Biochemist: What surface does this minibinder cover?

Structural biologist: A largely hydrophobic patch with a polar rim, formed by helices and loops of an ABC transporter ATP-binding protein. The complexes are models, and every binding outcome is predicted from them, not measured.

Biochemist: Here is the target: MAPILRVEGVKKRFGGNVVLDGVDLEVEKGEIRGLIGPNGAGKTTLFNLISGIYSIDDGKIIFDGKRLDKMKQHEICRAGVARTFQIAKPILGMTVLQNVISGRIFGARQIFNVEKATREAMDILKFVGLEGKASVPVESLAIGDIRRLEIARAIACEPKLILLDEVLAGLSVQEIEVALKFIEEMREKFGVTVIMVEHVMRAVMGISDRVSVLHNGKIICTGKPKEVACNKQVIESYMGRE

And the 63-residue starting binder: DIFEFDVSDLDDDELEAYNELVDYLKEGDGEEEFRKYSKEQRQFILEIAKEMAKTFVKWLRSQ

Predicted starting complex, target first:
């Protein structure tokens, strides 16, 4: 099967600082892929390049047969790539419902019928357990509800590929279990491919079909969670040397 | 003009992000489709675009 995402030899620098130094990554359709690595390894930069926030310096990013590295952010979103915000800041000055409506309007479907977008956004809020808070300003949400809202906005975009960037941060153990079930159901129910960056290692190892490790701007290992967890080079990358 | 909206309070980065969202609205048959809706519906969508642009720039600045 052809992978839905191919990152080929991707390089990125900021000034003299080389952040990605030839990244190769292939993700299969419907896969949940964990992306792990030490802080500063380039994980956020890779997500920013795939989502079009920054341009690559070299290489190719191919998604669903199209060159993402030649697209603007809105074109990438239209092609089916969605990303949650790294800092979990919903659209301020708007309600929970309005935040999900934005995903229907500005997502892959481009639904301008506000009544239709509203009905569909309510269905998505029911799915994530936020229907009772539809009219609540997002500023008043607790962290667990903010994470549910981020997932709801991603679903509203109807993505083919979703980039989850630390969506488990700040959650209790029980809240993490609920969020992981939503991610699994999203993959199973909507056929979405997922790439997931998390620092909660047990969670990412438990949900991922395969895990890729980014270290010093390169993918040093890809495999099943257990294989990656025992890989000597991976262990050394987290501990500096050994 | 169906995309007329007050963006005079946006700085250069916010305006750039807003214009990208407006370009999204125009993709394909989007401009023709957008025209079919009432002024009130169109203004609602442009208000969302404006708030999205402000939020996105705020997020970028916090990285």
């Amino acid at each position: 099967m052809a992978p839905i995402l191919r990152v080929e030899g991707v390089k990125k620098r900021f000034g003299g600082n080389v952040v990605l130094d030839g990244v190769d990554l292939e993700v299969e359709k419907g896969e949940i892929r964990g992306l792990i690595g030490p802080n500063g390894a380039g994980k956020t930069t890779l997500f920013n390049l795939i989502s079009g926030i920054y341009s690559i310096d070299d290489g190719k990013i191919i998604f669903d047969g199209k060159r993402l590295d030649k697209m603007k952010q809105h074109e990438i979103c239209r092609a089916g790539v969605a990303r949650t915000f790294q800092i979990a800041k919903p659209i301020l000055g708007m309600t929970v419902l309005q935040n999900v409506i934005s995903g229907r309007i500005f997502g892959a479907r481009q639904i301008f019928n506000v009544e239709k977008a509203t009905r569909e956004a309510m269905d998505i809020l029911k799915f994530v357990g936020l229907e009772g808070k539809a009219s609540v300003p997002v500023e008043s949400l607790a962290i667990g509800d903010i994470r549910r809202l981020e997932i709801a906005r991603a679903i509203a975009c109807e993505p083919k590929l979703i980039l989850l960037d630390e969506v488990l941060a700040g959650l209790s153990v029980q809240e993490i279990e609920v969020a992981l079930k939503f991610i699994e159901e999203m993959r199973e129910k909507f056929g979405v491919t997922v790439i997931m960056v998390e620092h909660v290692m047990r969670a990412v190892m438990g949900i991922s079909d395969r895990v890729s490790v980014l270290h010093n701007g390169k993918i040093i290992c890809t495999g099943k969670p257990k294989e990656v967890a025992c890989n000597k080079q991976v262990i050394e990358s987290y501990m500096g040397r050994e | 003009d169906i995309f007329e909206f007050d963006v005079s309070d946006l700085d250069d980065d916010e305006l750039e992000a807003y214009n990208e969202l407006v370009d999204y609205l125009k993709e394909g048959d989007g401009e023709e489709e957008f025209r079919k809706y009432s002024k009130e519906q169109r203004q609602f969508i442009l208000e969302i675009a404006k708030e999205m642009a402000k939020t996105f720039v705020k997020w970028l600045r916090s990285q």

How do they meet?

Structural biologist: Binder helices 1 and 3 surround target Phe106, while helix 2 meets target Phe112. Each round mutates the parent, meaning the best design so far.

Biochemist: Where does Y24H+G30F+F34V land relative to the parent?

Structural biologist: Below it in predicted binding. In helix 1, His24 loses tyrosine's packing against target Arg78 and Gln110. In helix 2, Phe30 gains contact with target Phe112, but Val34 gives it up. No single mutation can be blamed.

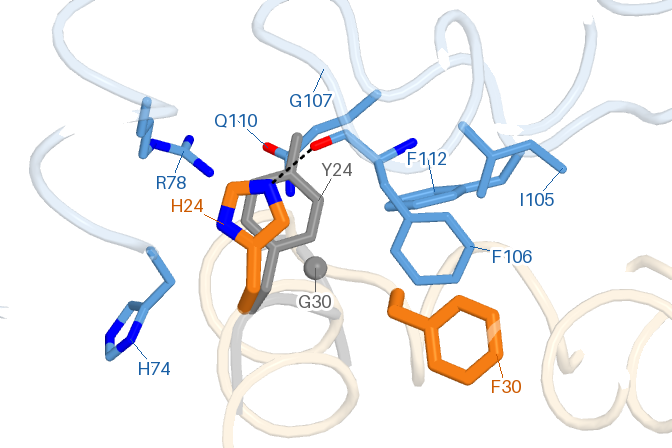
Y24H and G30F near target His74, Phe106 and Phe112, with old side chains gray, new ones orange and target residues blue. Dashes in these pictures mark polar contacts in a single prediction; the text follows the consensus of the predictions, so the two can differ.

Biochemist: Would E51I be a stronger or weaker candidate?

Structural biologist: Much weaker, the prediction suggests. Glu51 in helix 3 rests against target Met94, whereas the variant cannot be placed reliably. Perhaps this position prefers a polar side chain.

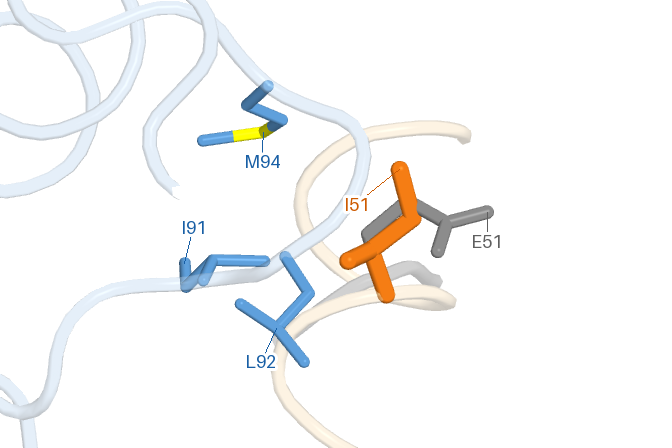
E51I beside target Ile91, Leu92 and Met94.

Biochemist: Should I prioritize M52L?

Structural biologist: No, predicted binding falls. Either residue contacts target Ile91 and Phe106 from helix 3, but binder Ile45 loses Phe106. Branched leucine may fit this cluster less comfortably than flexible methionine.

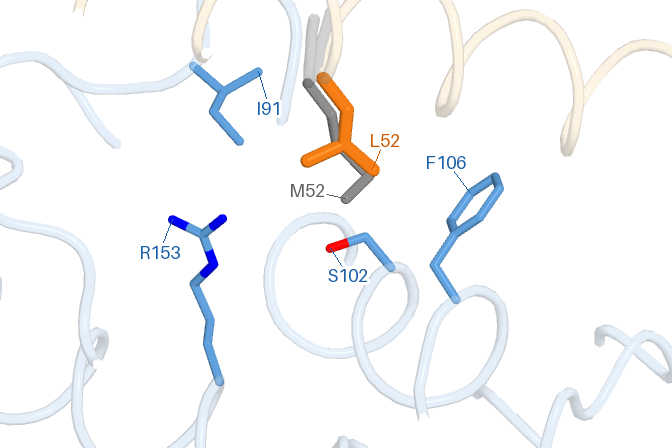
M52L with target Ile91, Ser102 and Phe106.

Biochemist: Up, down or flat after Y24F?

Structural biologist: Predicted binding goes up, and this becomes the parent. Removing the hydroxyl costs a hydrogen bond to target Gly107's backbone, but the ring keeps its packing and adds target Cys77 and Gly107. The site seems to favor a nonpolar ring. Nearby, binder Asp23 gains contact with target His74, while binder Glu27 trades its His74 hydrogen bond for packing against target Glu75 and Arg78.

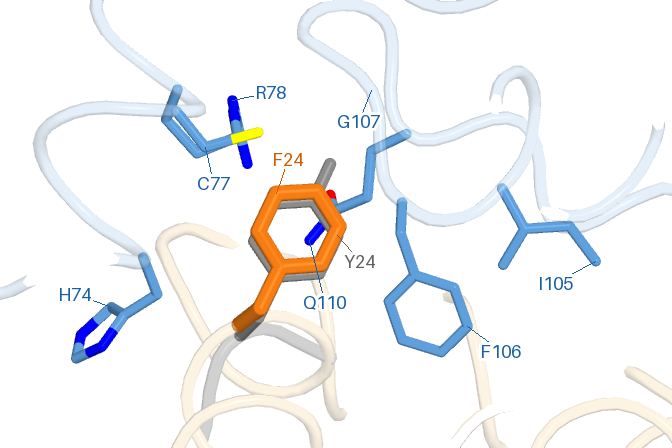
Y24F among target His74, Cys77, Arg78 and Gly107.

Biochemist: How does predicted affinity change with L25R+E27I+E33P?

Structural biologist: It falls sharply. Arg25 in helix 1 abandons leucine's contacts with target Phe106 and Phe112, loop residue Ile27 only grazes the target, and Pro33 in helix 2 loses Phe112. Charge in a hydrophobic cluster and proline in a helix are both plausible costs.

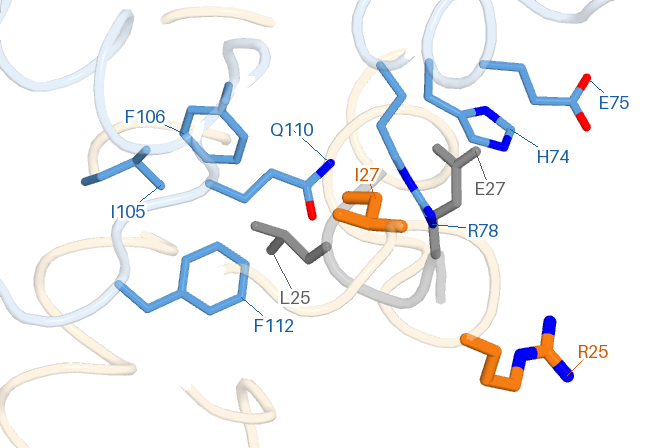
E27I and L25R near target Arg78, Phe106 and Phe112.

Biochemist: Does D23R+F24Y+E47Y make a better binder?

Structural biologist: No, a worse one by prediction. Arg23 in helix 1 loses target His74, and Tyr24 reverses the earlier favorable mutation. Tyr47 in helix 3 settles against target Met94, which glutamate only brushes, apparently without compensating.

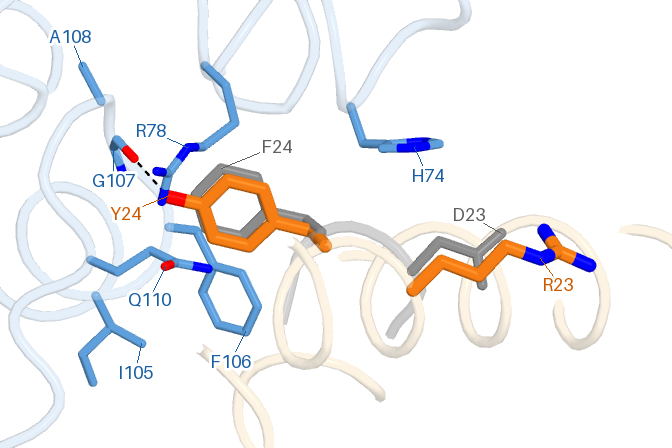
F24Y and D23R near target His74, Arg78 and Gln110.

Biochemist: Where does L25F+G30A+L60I land?

Structural biologist: Far below the parent in predicted binding, with no dependable arrangement to inspect. In the parent, Leu25 lies against target Phe106 and Phe112, Gly30 skims Phe112, and Leu60 is peripheral. Crowding near Phe112 is only a guess.

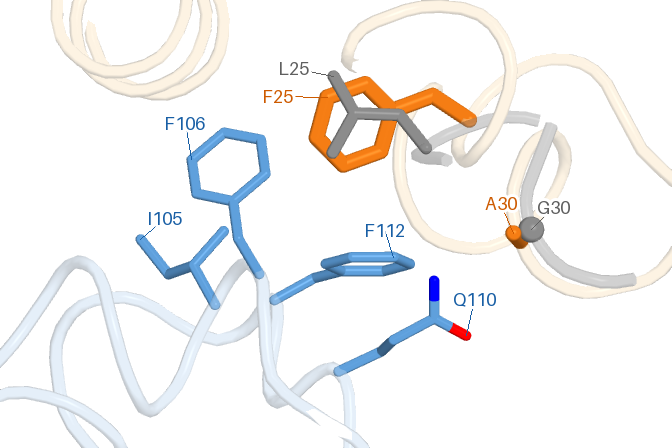
L25F and G30A with target Phe106, Gln110 and Phe112.

Biochemist: Is T55S a stronger or weaker candidate?

Structural biologist: Weaker, as modelled. In helix 3, serine gains a hydrogen bond to target Pro90's backbone but loses threonine's packing against target Ile91. That suggests threonine's methyl group is worth more than the new bond.

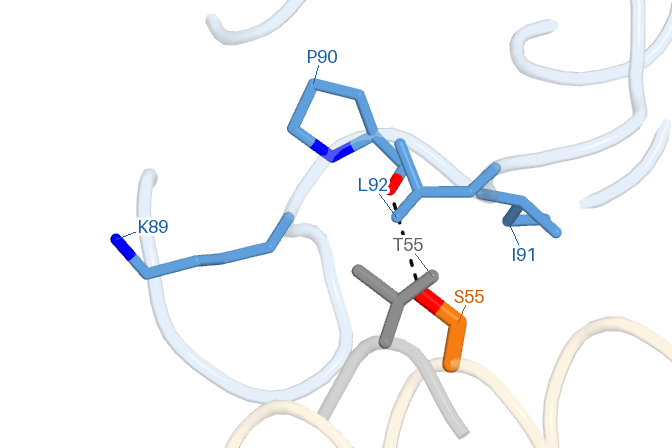
T55S beside target Pro90, Ile91 and Leu92.

Biochemist: Should L21M+E47M+I48F be a priority to make?

Structural biologist: No, expected binding drops steeply, and the binder's placement is uncertain. The parent's Leu21 and Ile48 both meet target Phe106, with Ile48 also against target Met94 and Ser102. Phenylalanine might overfill that space, though its effect isn't isolated.

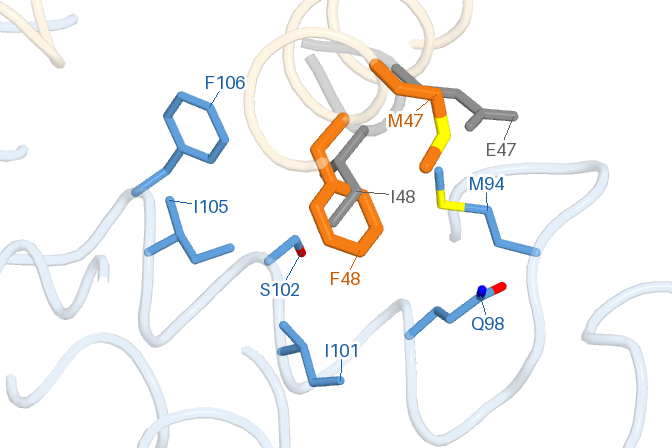
I48F and E47M near target Met94, Ser102 and Phe106.

Biochemist: Is binding up, down or flat with F24Y+F34Y+E47M?

Structural biologist: Down, in the prediction. Tyr34 keeps target Phe112, and Met47 gains packing against target Met94. Tyr24 adds hydrogen bonds to the target backbone but loses target Cys77, again hinting that its hydroxyl is unhelpful.

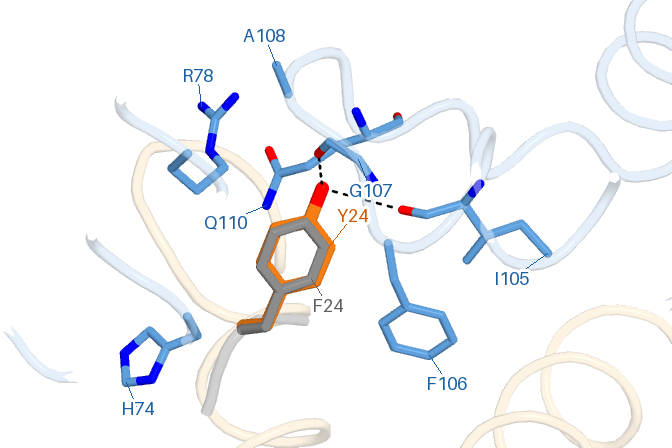
F24Y with target Ile105, Gly107 and Gln110.

Biochemist: Describe the change in predicted affinity from E20Q+A49V+L60A.

Structural biologist: It falls a long way, and no trustworthy complex emerges. The parent's Glu20, in helix 1, hydrogen-bonds to target His74, and its Ala49, in helix 3, sits against target Phe106. Valine could be too bulky there, but the other mutations may contribute.

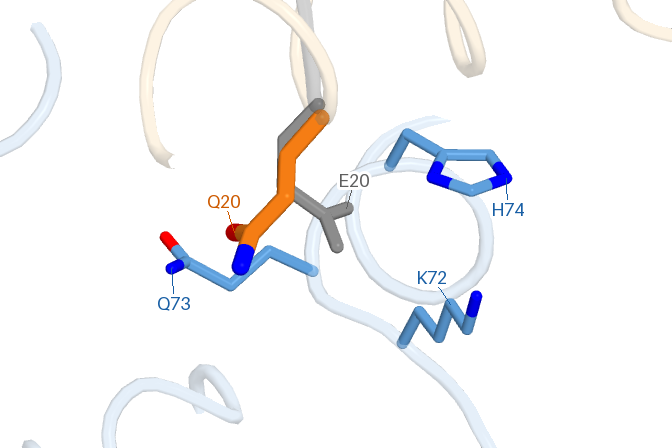
E20Q, laid onto the parent's pose, near target Lys72, Gln73 and His74.

Biochemist: Does W59M improve the binder?

Structural biologist: No, it is predicted to bind worse. Late in helix 3, Trp59 spans target Ile53 and Lys89, while methionine reaches only Lys89. An aromatic face may suit the lysine's hydrocarbon stem better.

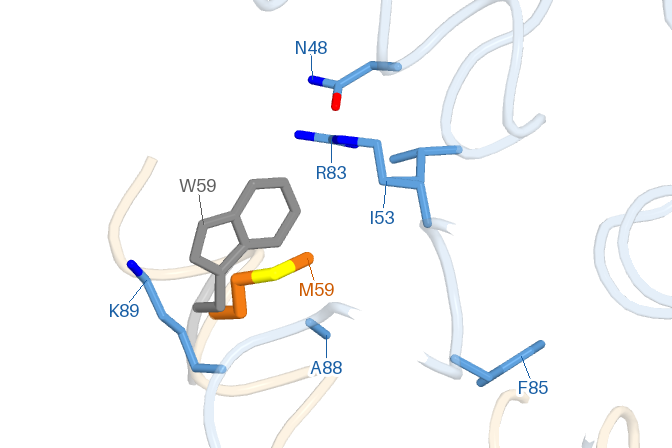
W59M with target Ile53, Phe85 and Lys89.

Biochemist: Where does W59R stand against the parent?

Structural biologist: Below it in computed binding. Arginine likewise keeps target Lys89 and loses target Ile53. It also replaces a ring with positive charge beside a lysine, which may be unfavorable.

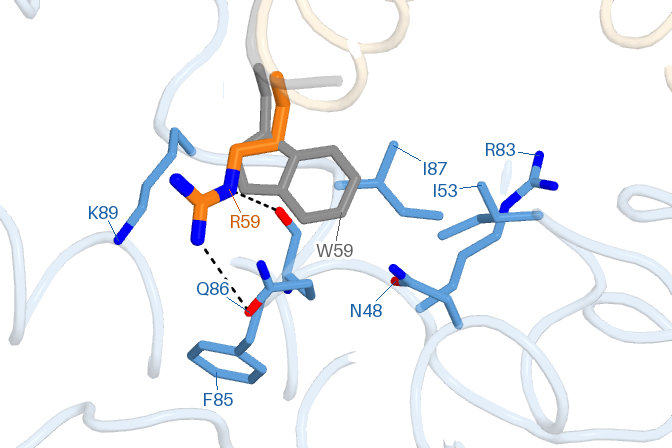
W59R near target Ile53, Arg83 and Lys89.

Biochemist: Would L60F be stronger or weaker?

Structural biologist: Weaker, the model suggests. Near the end of helix 3, Leu60 brushes target Ile53 and Tyr54, and phenylalanine finds no lasting contact. Binder Glu20 and Asp23 lose their interactions with target His74, but the local contacts don't explain why.

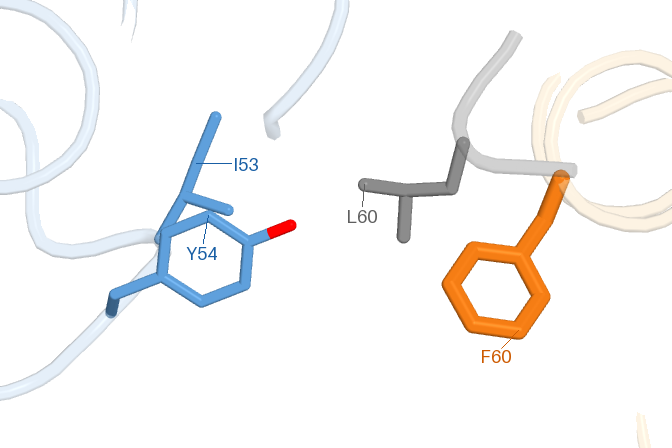
L60F beside target Ile53 and Tyr54.

Biochemist: Should I prioritize F56I?

Structural biologist: No, predicted binding declines. Phe56 in helix 3 leans against target Ile53, while isoleucine holds no consistent contact, possibly because it lacks the ring's reach.

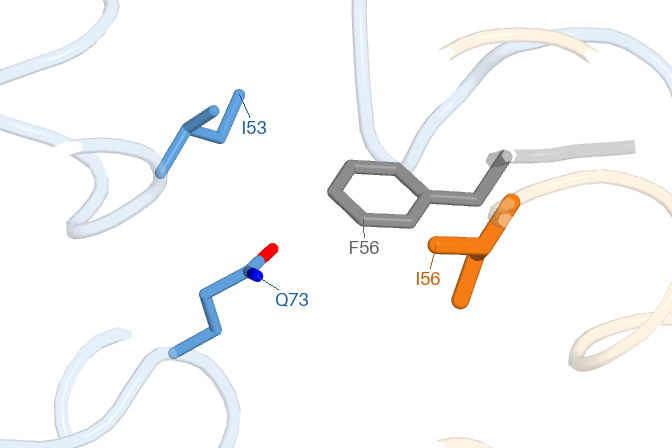
F56I with target Ile53 and Gln73.

Biochemist: Up, down or flat for L21M+E33L+L60R?

Structural biologist: Computed binding is down. Met21 retains target Phe106, Leu33 retains target Phe112, and Arg60 has no stable partner. Elsewhere, binder Phe24 loses target Cys77 and binder Asp23 loses target His74, but the cause is unclear.

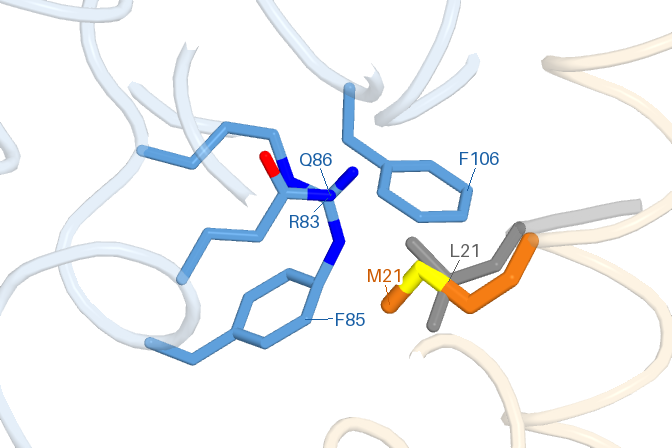
L21M with target Phe85 and Phe106.

Biochemist: What happens to predicted affinity with L25M?

Structural biologist: It falls. Methionine meets target Phe106 and Phe112 just as leucine does, though binder Asp23 and Glu27 lose target His74 and Glu75, respectively. Leucine's more compact shape may fit those rings better.

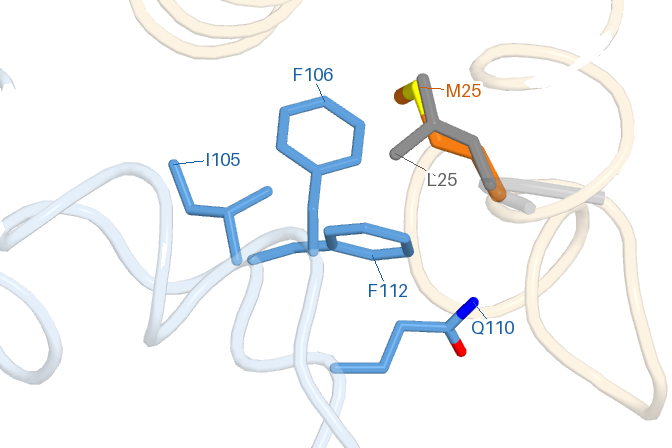
L25M beside target Phe106 and Phe112.

Biochemist: Does Y37Q+E51N+W59Y make a better binder?

Structural biologist: Yes, a far better one by prediction, and it becomes the parent. Loop residue Gln37 keeps target Phe112 but releases Asn113, Asn51 keeps target Met94, and Tyr59 keeps target Lys89 but releases Ile53. Meanwhile, binder Glu20 gains hydrogen bonds to the backbones of target Gln73 and His74, plus packing against His74. A subtle reseating could explain the gain, but no individual mutation can take credit.

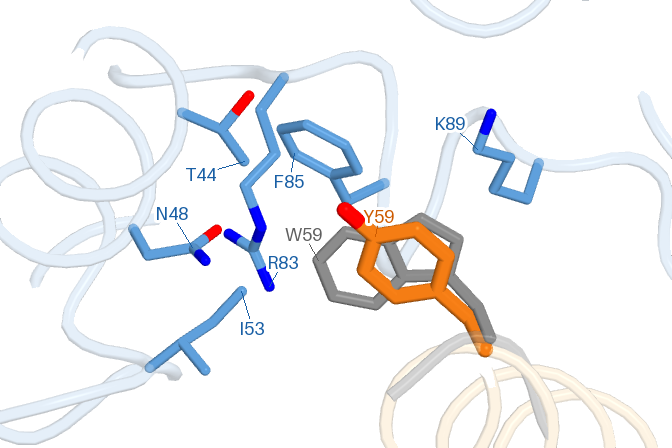
W59Y near target Ile53, Phe85 and Lys89.

Biochemist: Which design is best overall?

Structural biologist: The one carrying Y24F+Y37Q+E51N+W59Y, predicted to bind far better than the start, with a confidently modelled interface: DIFEFDVSDLDDDELEAYNELVDFLKEGDGEEEFRKQSKEQRQFILEIAKNMAKTFVKYLRSQ

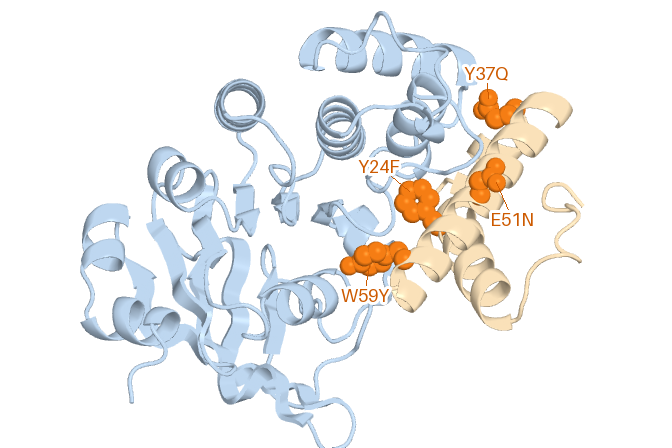
The final complex, with the target pale blue, the binder pale orange and side chains differing from the start as orange spheres.

Biochemist: So what does this target want from a binder?

Structural biologist: The predictions favor a closely fitted hydrophobic core. Binder Leu21, Phe24, Leu25, Ile45, Ile48, Ala49 and Met52 surround target Phe106, while binder Phe34 helps cover target Phe112. Single mutations favor phenylalanine over tyrosine at binder position 24, leucine over methionine at 25, and methionine over leucine at 52.

Along binder helix 3, they favor a polar residue at 51, threonine at 55, phenylalanine at 56 and, apparently, an aromatic ring at 59. At the rim, binder Glu20 and Asp23 engage target His74, though neither is tested alone. The predictions discourage isoleucine at 51, arginine at 59, phenylalanine at 60 and trading packing for hydrogen bonds at 24 or 55. Extra bulk or charge in the core and proline in helix 2 also look risky, though that evidence comes only from combined mutations.